Antibody Fv variants against a Streptomycetaceae HTH gntR-type domain-containing protein

Target sequence: MNIDRSVPVWPQVADELRRRLDAGRYAAGERFPGTVDIAAEFKVSQSTAQKAVVALRKEGLLYTVLGQGSFVAEK

Starting Fv: VH: QVQLVQSGAEVKKPGASVKVSCKASGYTFILFAIHWVRQAPGQGLEWMGYIGLLKAITKYNEKFRGKATMTSDTSASTAYMELSSLRSDDTAVYYCARKDKTDYAFQYWGQGTTVTVSS VL: DIVMTQSPSTLSASVGDRVTITCKASQDIEKGLAWYQQKPGKAPKLLISDASKLQSGVPSRFSGSGSGTEFTLTISSLQPDDFATYFCQQYYKLPRTFGQGTKLEIK

Modelled complex:
């Protein structure tokens, strides 16, 4: 994945994660990667990774289980 | 030390069913899906599907829809796969597997359960 | 479904040889590929994830490379413990699919 750093980065991370969710790369009902892991994979800041995750949650693609993190929603 | 321990070998007649168990230990069971993989004798590996354990959400490879039923018992940290209407070509080793913490490859595997279907 | 084609099907080699196993995907899978080693009667063992990431505890003589549609597993100096069957797997898209396997035999 190639990130264009001349424009906002977090939407590009969100777009790639959305593509992976749509392709079924993540198991529904499984814990989604944490922001530390996402930041490390995409070589972005944790705040950038958090913005991407928040966007996916607002879209209903992820949900939060208190004390357990984000989980992949069933479509 | 993540471990997946499967139930023992089974010998069945055609038309019967079998239920394979996969008991997990060494991690928080609901955080990761349990996948099932088949290997017929002398053959390659085939992904059968998964069960996501927080809400018991299943996804099947279409090849095995109607043949396999995946369930779980969270209180026992155990996933199950039932094969129905067994035929001789269901003879295989069946594995449960779990992904790595950060990667999506299968880091952890059960020891396999041999199911033999013969007259 | 994404078809994974391994070559060769069987490879005969001697201790100390450099061996290469190839896996081709029927479509672009980026780096969503793993390599497994399997010995008779045992479960597969993960060697490489994300095309090139060596797993903890796997000897450094194993390496993986490639992206897109063509991938290789290389063993730089074959050891007796390496005689086994090797499988690639894509996890880019469901259903997850495996190559048919490469049996590495002692010559």
């Amino acid at each position: 994945m190639n990130i264009d750093r001349s424009v906002p980065v977090w939407p590009q991370v969100a777009d790639e994660l959305r593509r992976r969710l749509d392709a079924g790369r993540y198991a529904a009902g499984e814990r989604f990667p944490g922001t530390v892991d996402i930041a490390a994979e995409f070589k972005v800041s944790q705040s950038t990774a958090q913005k991407a995750v928040v966007a996916l949650r607002k879209e209903g693609l992820l949900y939060t289980v208190l004390g357990q993190g984000s989980f992949v929603a069933e479509k | 030390q993540v471990q997946l321990v499967q139930s023992g070998a089974e010998v069945k007649k055609p038309g019967a069913s079998v239920k394979v168990s996969c008991k997990a230990s060494g991690y928080t069971f609901i955080l990761f899906a349990i996948h099932w993989v088949r290997q017929a004798p002398g053959q390659g590996l085939e992904w059968m599907g998964y069960i996501g354990l927080l809400k018991a959400i299943t996804k099947y490879n279409e090849k095995f829809r109607g043949k396999a039923t995946m369930t779980s018992d969270t209180s026992a940290s155990t996933a199950y796969m039932e094969l129905s209407s067994l035929r001789s070509d269901d003879t295989a080793v069946y594995y449960c597997a779990r992904k790595d913490k950060t990667d999506y490859a299968f880091q952890y595997w059960g020891q396999g359960t041999t199911v033999t279907v013969s007259s | 479904d994404i078809v994974m084609t391994q070559s060769p099907s069987t490879l005969s080699a001697s201790v100390g040889d450099r061996v290469t196993i190839t896996c081709k995907a029927s479509q672009d899978i980026e780096k969503g590929l793993a390599w497994y080693q399997q010995k008779p009667g045992k479960a597969p063992k993960l060697l490489i994830s994300d095309a090139s990431k060596l797993q903890s505890g796997v000897p450094s003589r194993f390496s993986g490379s490639g992206s897109g549609t063509e991938f290789t597993l290389t063993i730089s100096s074959l050891q007796p413990d390496d005689f086994a069957t090797y499988f690639c797997q894509q996890y880019y898209k469901l259903p997850r699919t495996f190559g048919q396997g490469t049996k590495l035999e002692i010559k």

The site centered on the target loop running from Gly24 to Pro33, flanked by a helix carrying Glu16, Arg19 and Ala23 and by strands carrying Tyr63, Gln68 and Phe71. In the starting model, the heavy chain covered the strands and much of the loop, while the light chain met the helix and the loop's beginning.

Antibody residues are prefixed H: or L: and numbered sequentially along each chain; unprefixed numbered residues belong to the target. Each design was built on and compared with the template, meaning the best design up to that point. All structures and binding changes came from computation, with nothing measured at the bench.

1. L:E30D shortened a CDR-L1 glutamate that formed a salt bridge with Arg19 and lay near the similarly charged Glu16. The calculation had no real preference, so the template stayed. Aspartate remained near Glu16 but lost the bridge, suggesting that this ion pair contributed little overall.

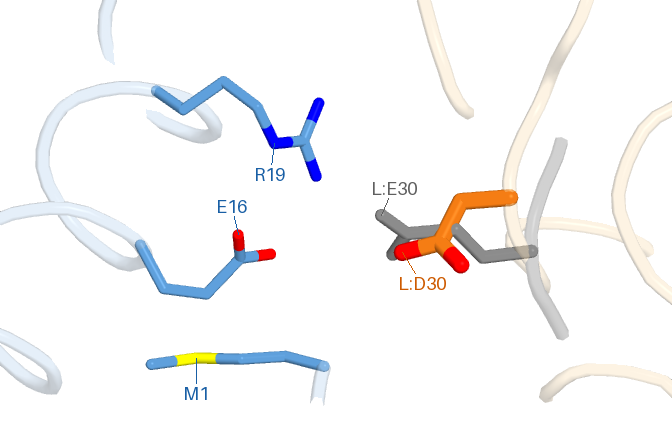
L:E30D beside Glu16 and Arg19, with the old side chain in gray, the new one in orange and target residues in blue. The close-ups each come from a single predicted structure, whose polar contacts are dashed; the description keeps to bonds found in a majority of the models.

2. H:A33S/L:K93I added a hydroxyl to a CDR-H1 alanine that grazed Ala27 and Glu30, and replaced a CDR-L3 lysine that brushed Ala23. The pair was strongly disfavored and was dropped. No reliable bound arrangement emerged. Serine may have fitted poorly against the loop, or branched, uncharged isoleucine may have disturbed CDR-L3, but their effects could not be separated.

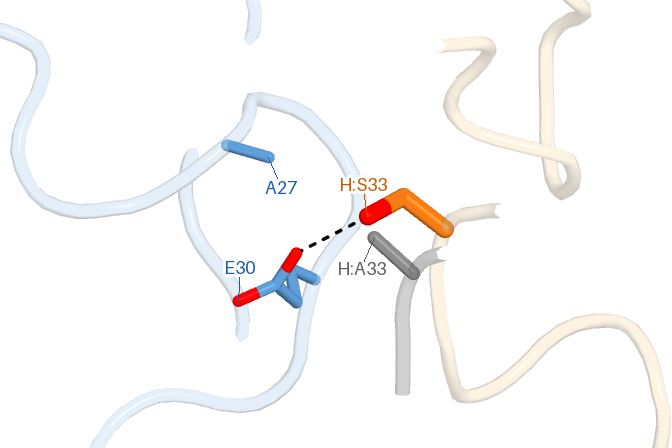
H:A33S with target residues Ala27 and Glu30.

3. H:T28N/H:G52L changed a CDR-H1 threonine with no consistent target contact and a CDR-H2 glycine just touching Ala28. Together they were predicted to impair binding severely, and neither was kept. The complex could not be modelled with confidence. Crowding by leucine, where there had been no side chain, seemed plausible, although neither swap was tested alone.

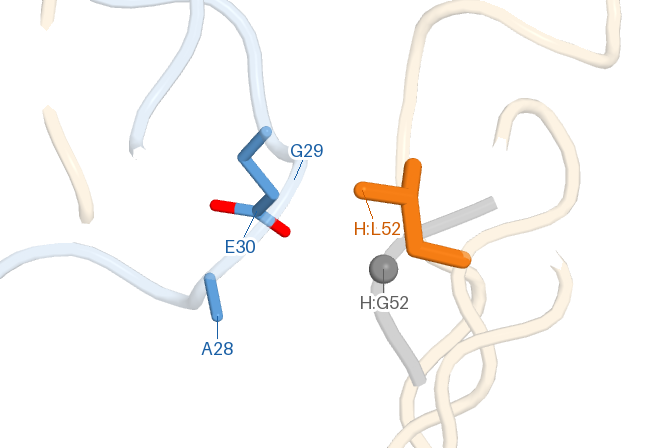
H:G52L next to Ala28, Gly29 and Glu30.

4. H:Y104K put lysine in place of the CDR-H3 tyrosine that rested against Tyr26. The calculation heavily disfavored it, leaving the template unchanged. There was no trustworthy pose to inspect, but a flexible, charged chain was probably a poor substitute for the broad surface of one aromatic ring against another.

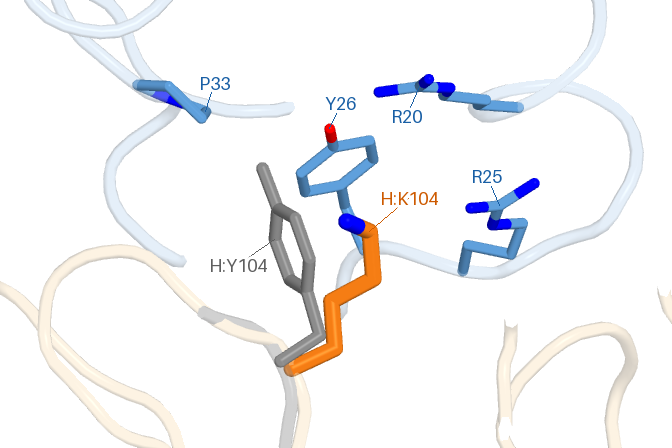
H:Y104K with Arg20, Arg25, Tyr26 and Pro33.

5. H:A33H introduced a ring at the alanine lying lightly against Ala27 and Glu30. Predicted binding was greatly impaired, and alanine stayed. The Fv had no dependable placement on the target, possibly because histidine needed more room than this close approach to the loop allowed.

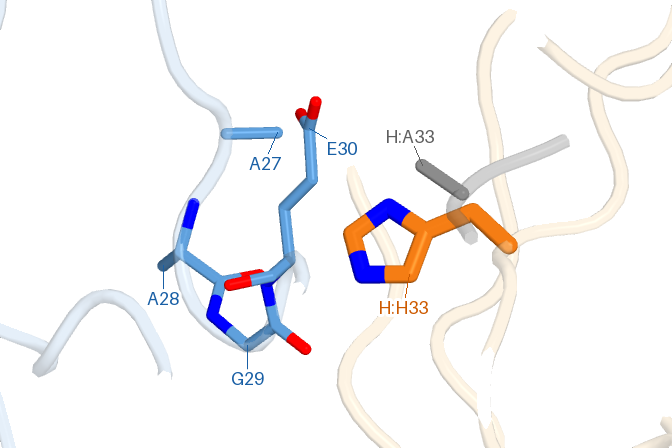
H:A33H alongside target residues Ala27 through Glu30.

6. H:L31F enlarged a CDR-H1 leucine that packed against Gln68 and Phe71 and shared a backbone hydrogen bond with Arg31. This design was favored by the calculation and became the template. Phenylalanine preserved those contacts and also leaned on Arg31. Its wider, flat side chain may have covered the patch more fully in this background.

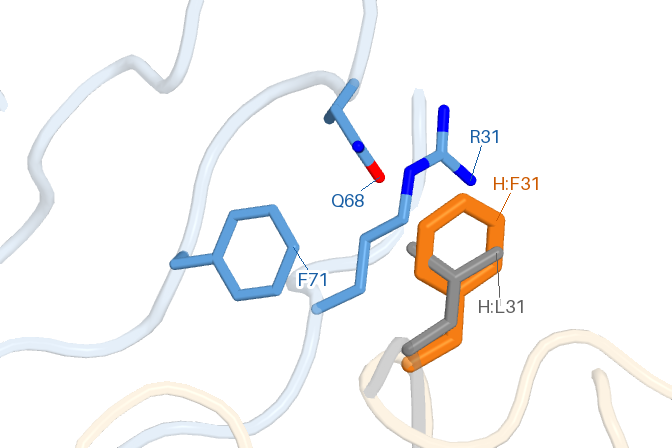
H:L31F among Arg31, Gln68 and Phe71.

7. H:L54H replaced a CDR-H2 leucine lying against Tyr63 and Phe71. The swap was predicted to improve binding and was carried forward. Histidine kept both contacts, reached Val65 and hydrogen-bonded to Tyr63. The backbones of H:His54 and H:Leu53 also gained hydrogen bonds to the Gly29 backbone. A ring able both to pack and to hydrogen-bond probably suited this partly polar aromatic surface, and may have helped seat CDR-H2 against the target loop.

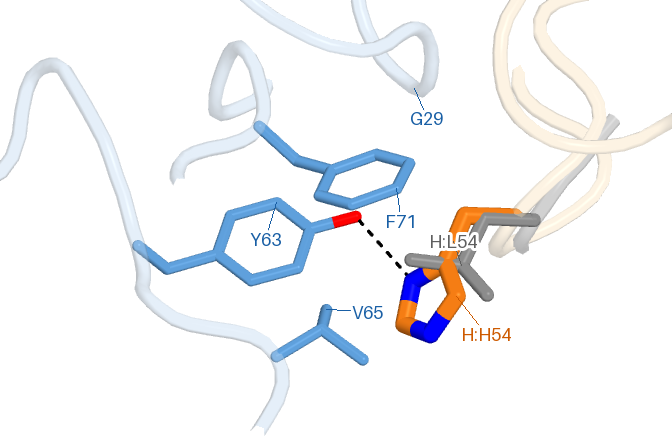
H:L54H with Gly29, Tyr63, Val65 and Phe71.

8. L:L94T altered a CDR-L3 leucine that covered Gly24 and made a backbone hydrogen bond with Ala23. Predicted binding was essentially unchanged, and the template retained leucine. Threonine kept the Ala23 bond and traded the packing for a hydrogen bond to the Gly24 backbone, apparently an even exchange.

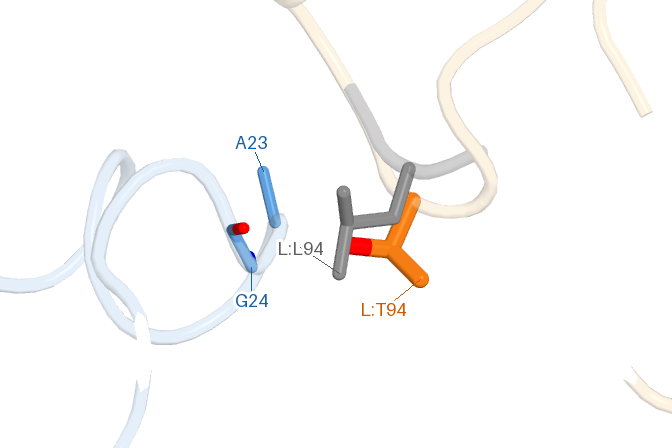
L:L94T beside Ala23 and Gly24.

9. H:F32K placed a positive charge at a CDR-H1 phenylalanine that only skimmed Glu30. It was neither favored nor disfavored, and was not adopted. Lysine made similarly slight contact. Elsewhere, H:Ile30 settled against Phe71 and H:Lys99 formed a salt bridge with Glu30, so the contacts did not explain the lack of benefit.

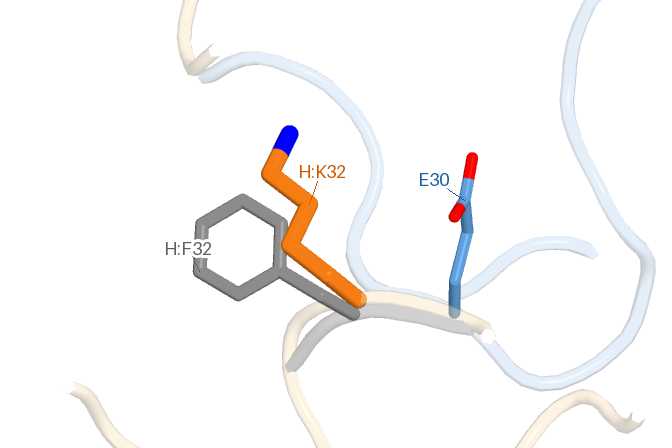
H:F32K and target residue Glu30.

10. H:L53D put an acid at the CDR-H2 leucine whose backbone hydrogen-bonded to Gly29. The calculation disfavored this design, and it was set aside. Aspartate lost the bond and retained only marginal contact with Gly29. The cost may have come from giving up a hydrophobic side chain, or from bringing a charge near the interface without a partner.

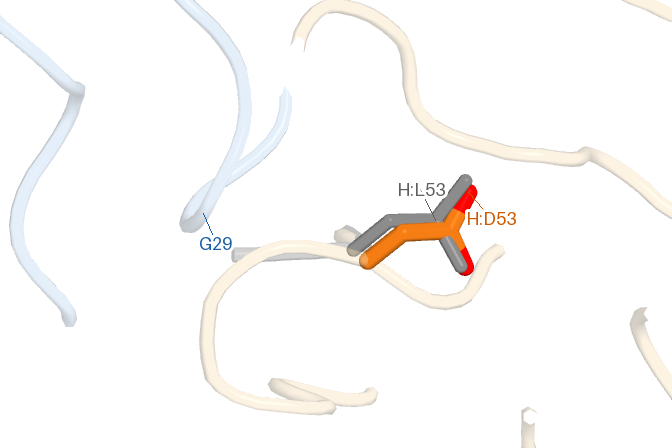
H:L53D next to Gly29.

11. H:F31L/H:L53I restored leucine at the position contacting Arg31, Gln68 and Phe71, and exchanged the leucine bonded to Gly29 for its isomer. Binding was predicted to improve, making this the new template. H:Leu31 kept all of phenylalanine's contacts, including the Arg31 packing, which therefore did not require a ring. H:Ile53 merely grazed Gly29, and H:Tyr104 lost a hydrogen bond to Tyr26. These changes did not account for the gain. Isoleucine's branching near the backbone might have shaped CDR-H2 favorably, but neither swap was isolated in this background.

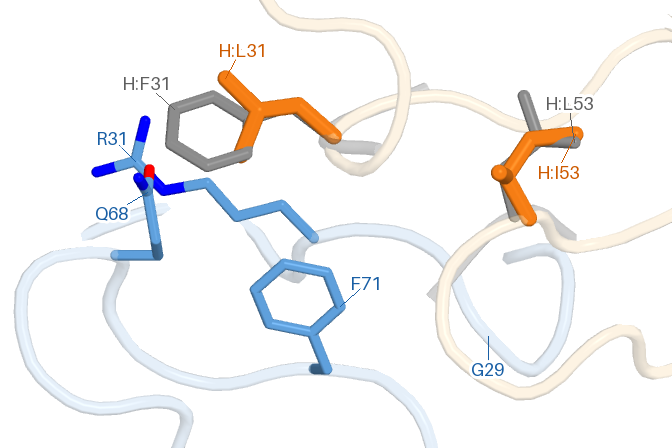
H:F31L/H:L53I with Gly29, Arg31, Gln68 and Phe71.

12. L:R96K exchanged one basic residue for another in CDR-L3, where arginine had made glancing contact with Arg25. The calculation rated the two about equally, so arginine remained. Lysine had no persistent target contact, suggesting that the original touch mattered little.

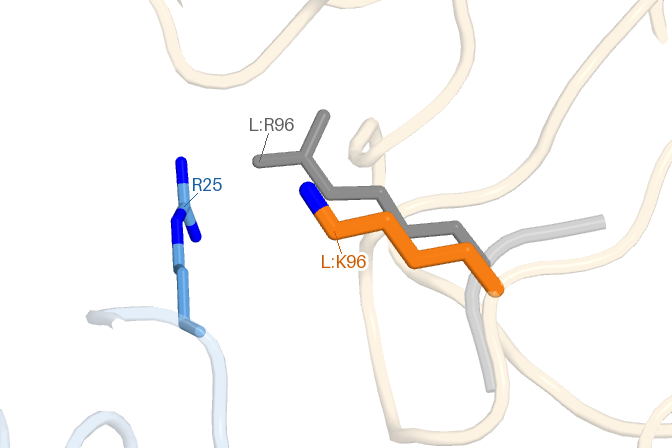
L:R96K shown with Arg25.

13. H:G52E added an acidic side chain to the CDR-H2 glycine that lightly met Ala28 and Gly29. It was predicted to impair binding sharply and was discarded. No convincing complex was obtained. As with the leucine-containing pair in design 3, lack of space was a likely explanation, though the antibody loop may also have needed glycine's backbone flexibility.

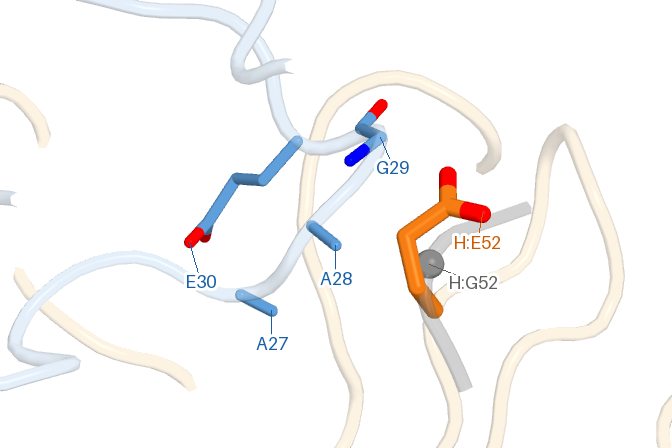
H:G52E alongside Ala27, Ala28, Gly29 and Glu30.

14. H:I30F enlarged a CDR-H1 isoleucine at the fringes of Gly29, Glu30 and Phe71. The prediction hardly moved, and the template stood. Phenylalanine did pack against Gln68 and Phe71, but H:Leu31 already covered both, so further contact there may have been redundant.

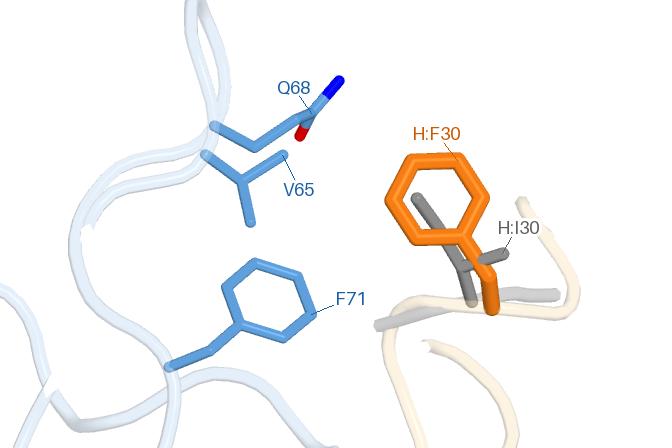
H:I30F with Val65, Gln68 and Phe71.

15. L:G32V gave a branched side chain to a CDR-L1 glycine that had no stable contact with the target. The calculation favored the swap, and it was kept. Valine only brushed Arg25, while L:Tyr92 lost packing against Arg19, so direct contacts offered little explanation. Valine may instead have stiffened CDR-L1 or helped position its neighbors.

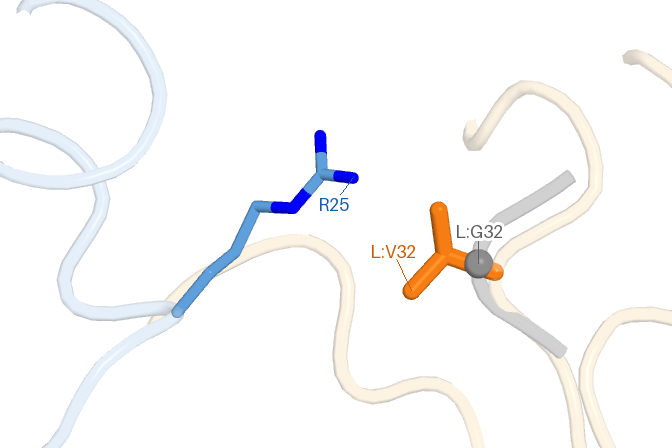
L:G32V beside Arg25.

Design 15 was the best overall. It differed from the start by H:L53I/H:L54H/L:G32V, was strongly favored over it by the calculation, and had a confidently predicted interface.

Final Fv: VH: QVQLVQSGAEVKKPGASVKVSCKASGYTFILFAIHWVRQAPGQGLEWMGYIGIHKAITKYNEKFRGKATMTSDTSASTAYMELSSLRSDDTAVYYCARKDKTDYAFQYWGQGTTVTVSS VL: DIVMTQSPSTLSASVGDRVTITCKASQDIEKVLAWYQQKPGKAPKLLISDASKLQSGVPSRFSGSGSGTEFTLTISSLQPDDFATYFCQQYYKLPRTFGQGTKLEIK

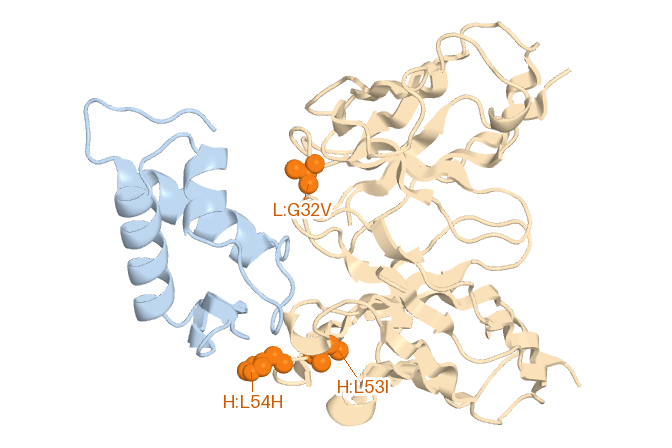
The final complex, with the target in pale blue, the Fv in pale orange and the side chains changed by H:L53I/H:L54H/L:G32V as orange spheres.

On the target's strands, the predictions favored hydrophobic packing combined with hydrogen bonding. Histidine was preferred to leucine at H:54, where it engaged Tyr63, Val65 and Phe71 while its backbone bonded to Gly29. At H:31, either leucine or phenylalanine covered Gln68 and Phe71 and kept the backbone bond to Arg31. H:Lys55 added packing against Tyr63.

Along the target loop, they favored keeping aromatic H:Tyr104 against Tyr26, small residues at H:Ala33 and H:Gly52, and a hydrophobic residue at H:53. H:Tyr50, H:Ile57 and H:Lys99 covered Ala27, Ala28 and Glu30, though none was varied. In the light chain, valine was preferred to glycine at L:32. The final model also had L:Glu30 bridging to Arg19 and Arg25, L:Tyr92 hydrogen-bonded to Arg19, and L:Lys93 and L:Leu94 against Ala23 and Gly24.

The predictions argued against bulk at H:33 or H:52, an acid at H:53 and lysine at H:104, whereas the swaps tried at H:30, H:32, L:30, L:94 and L:96 made little difference. Sparse contact did not mean that a position was free to change: the small residues facing the target loop were among the most sensitive in the calculation.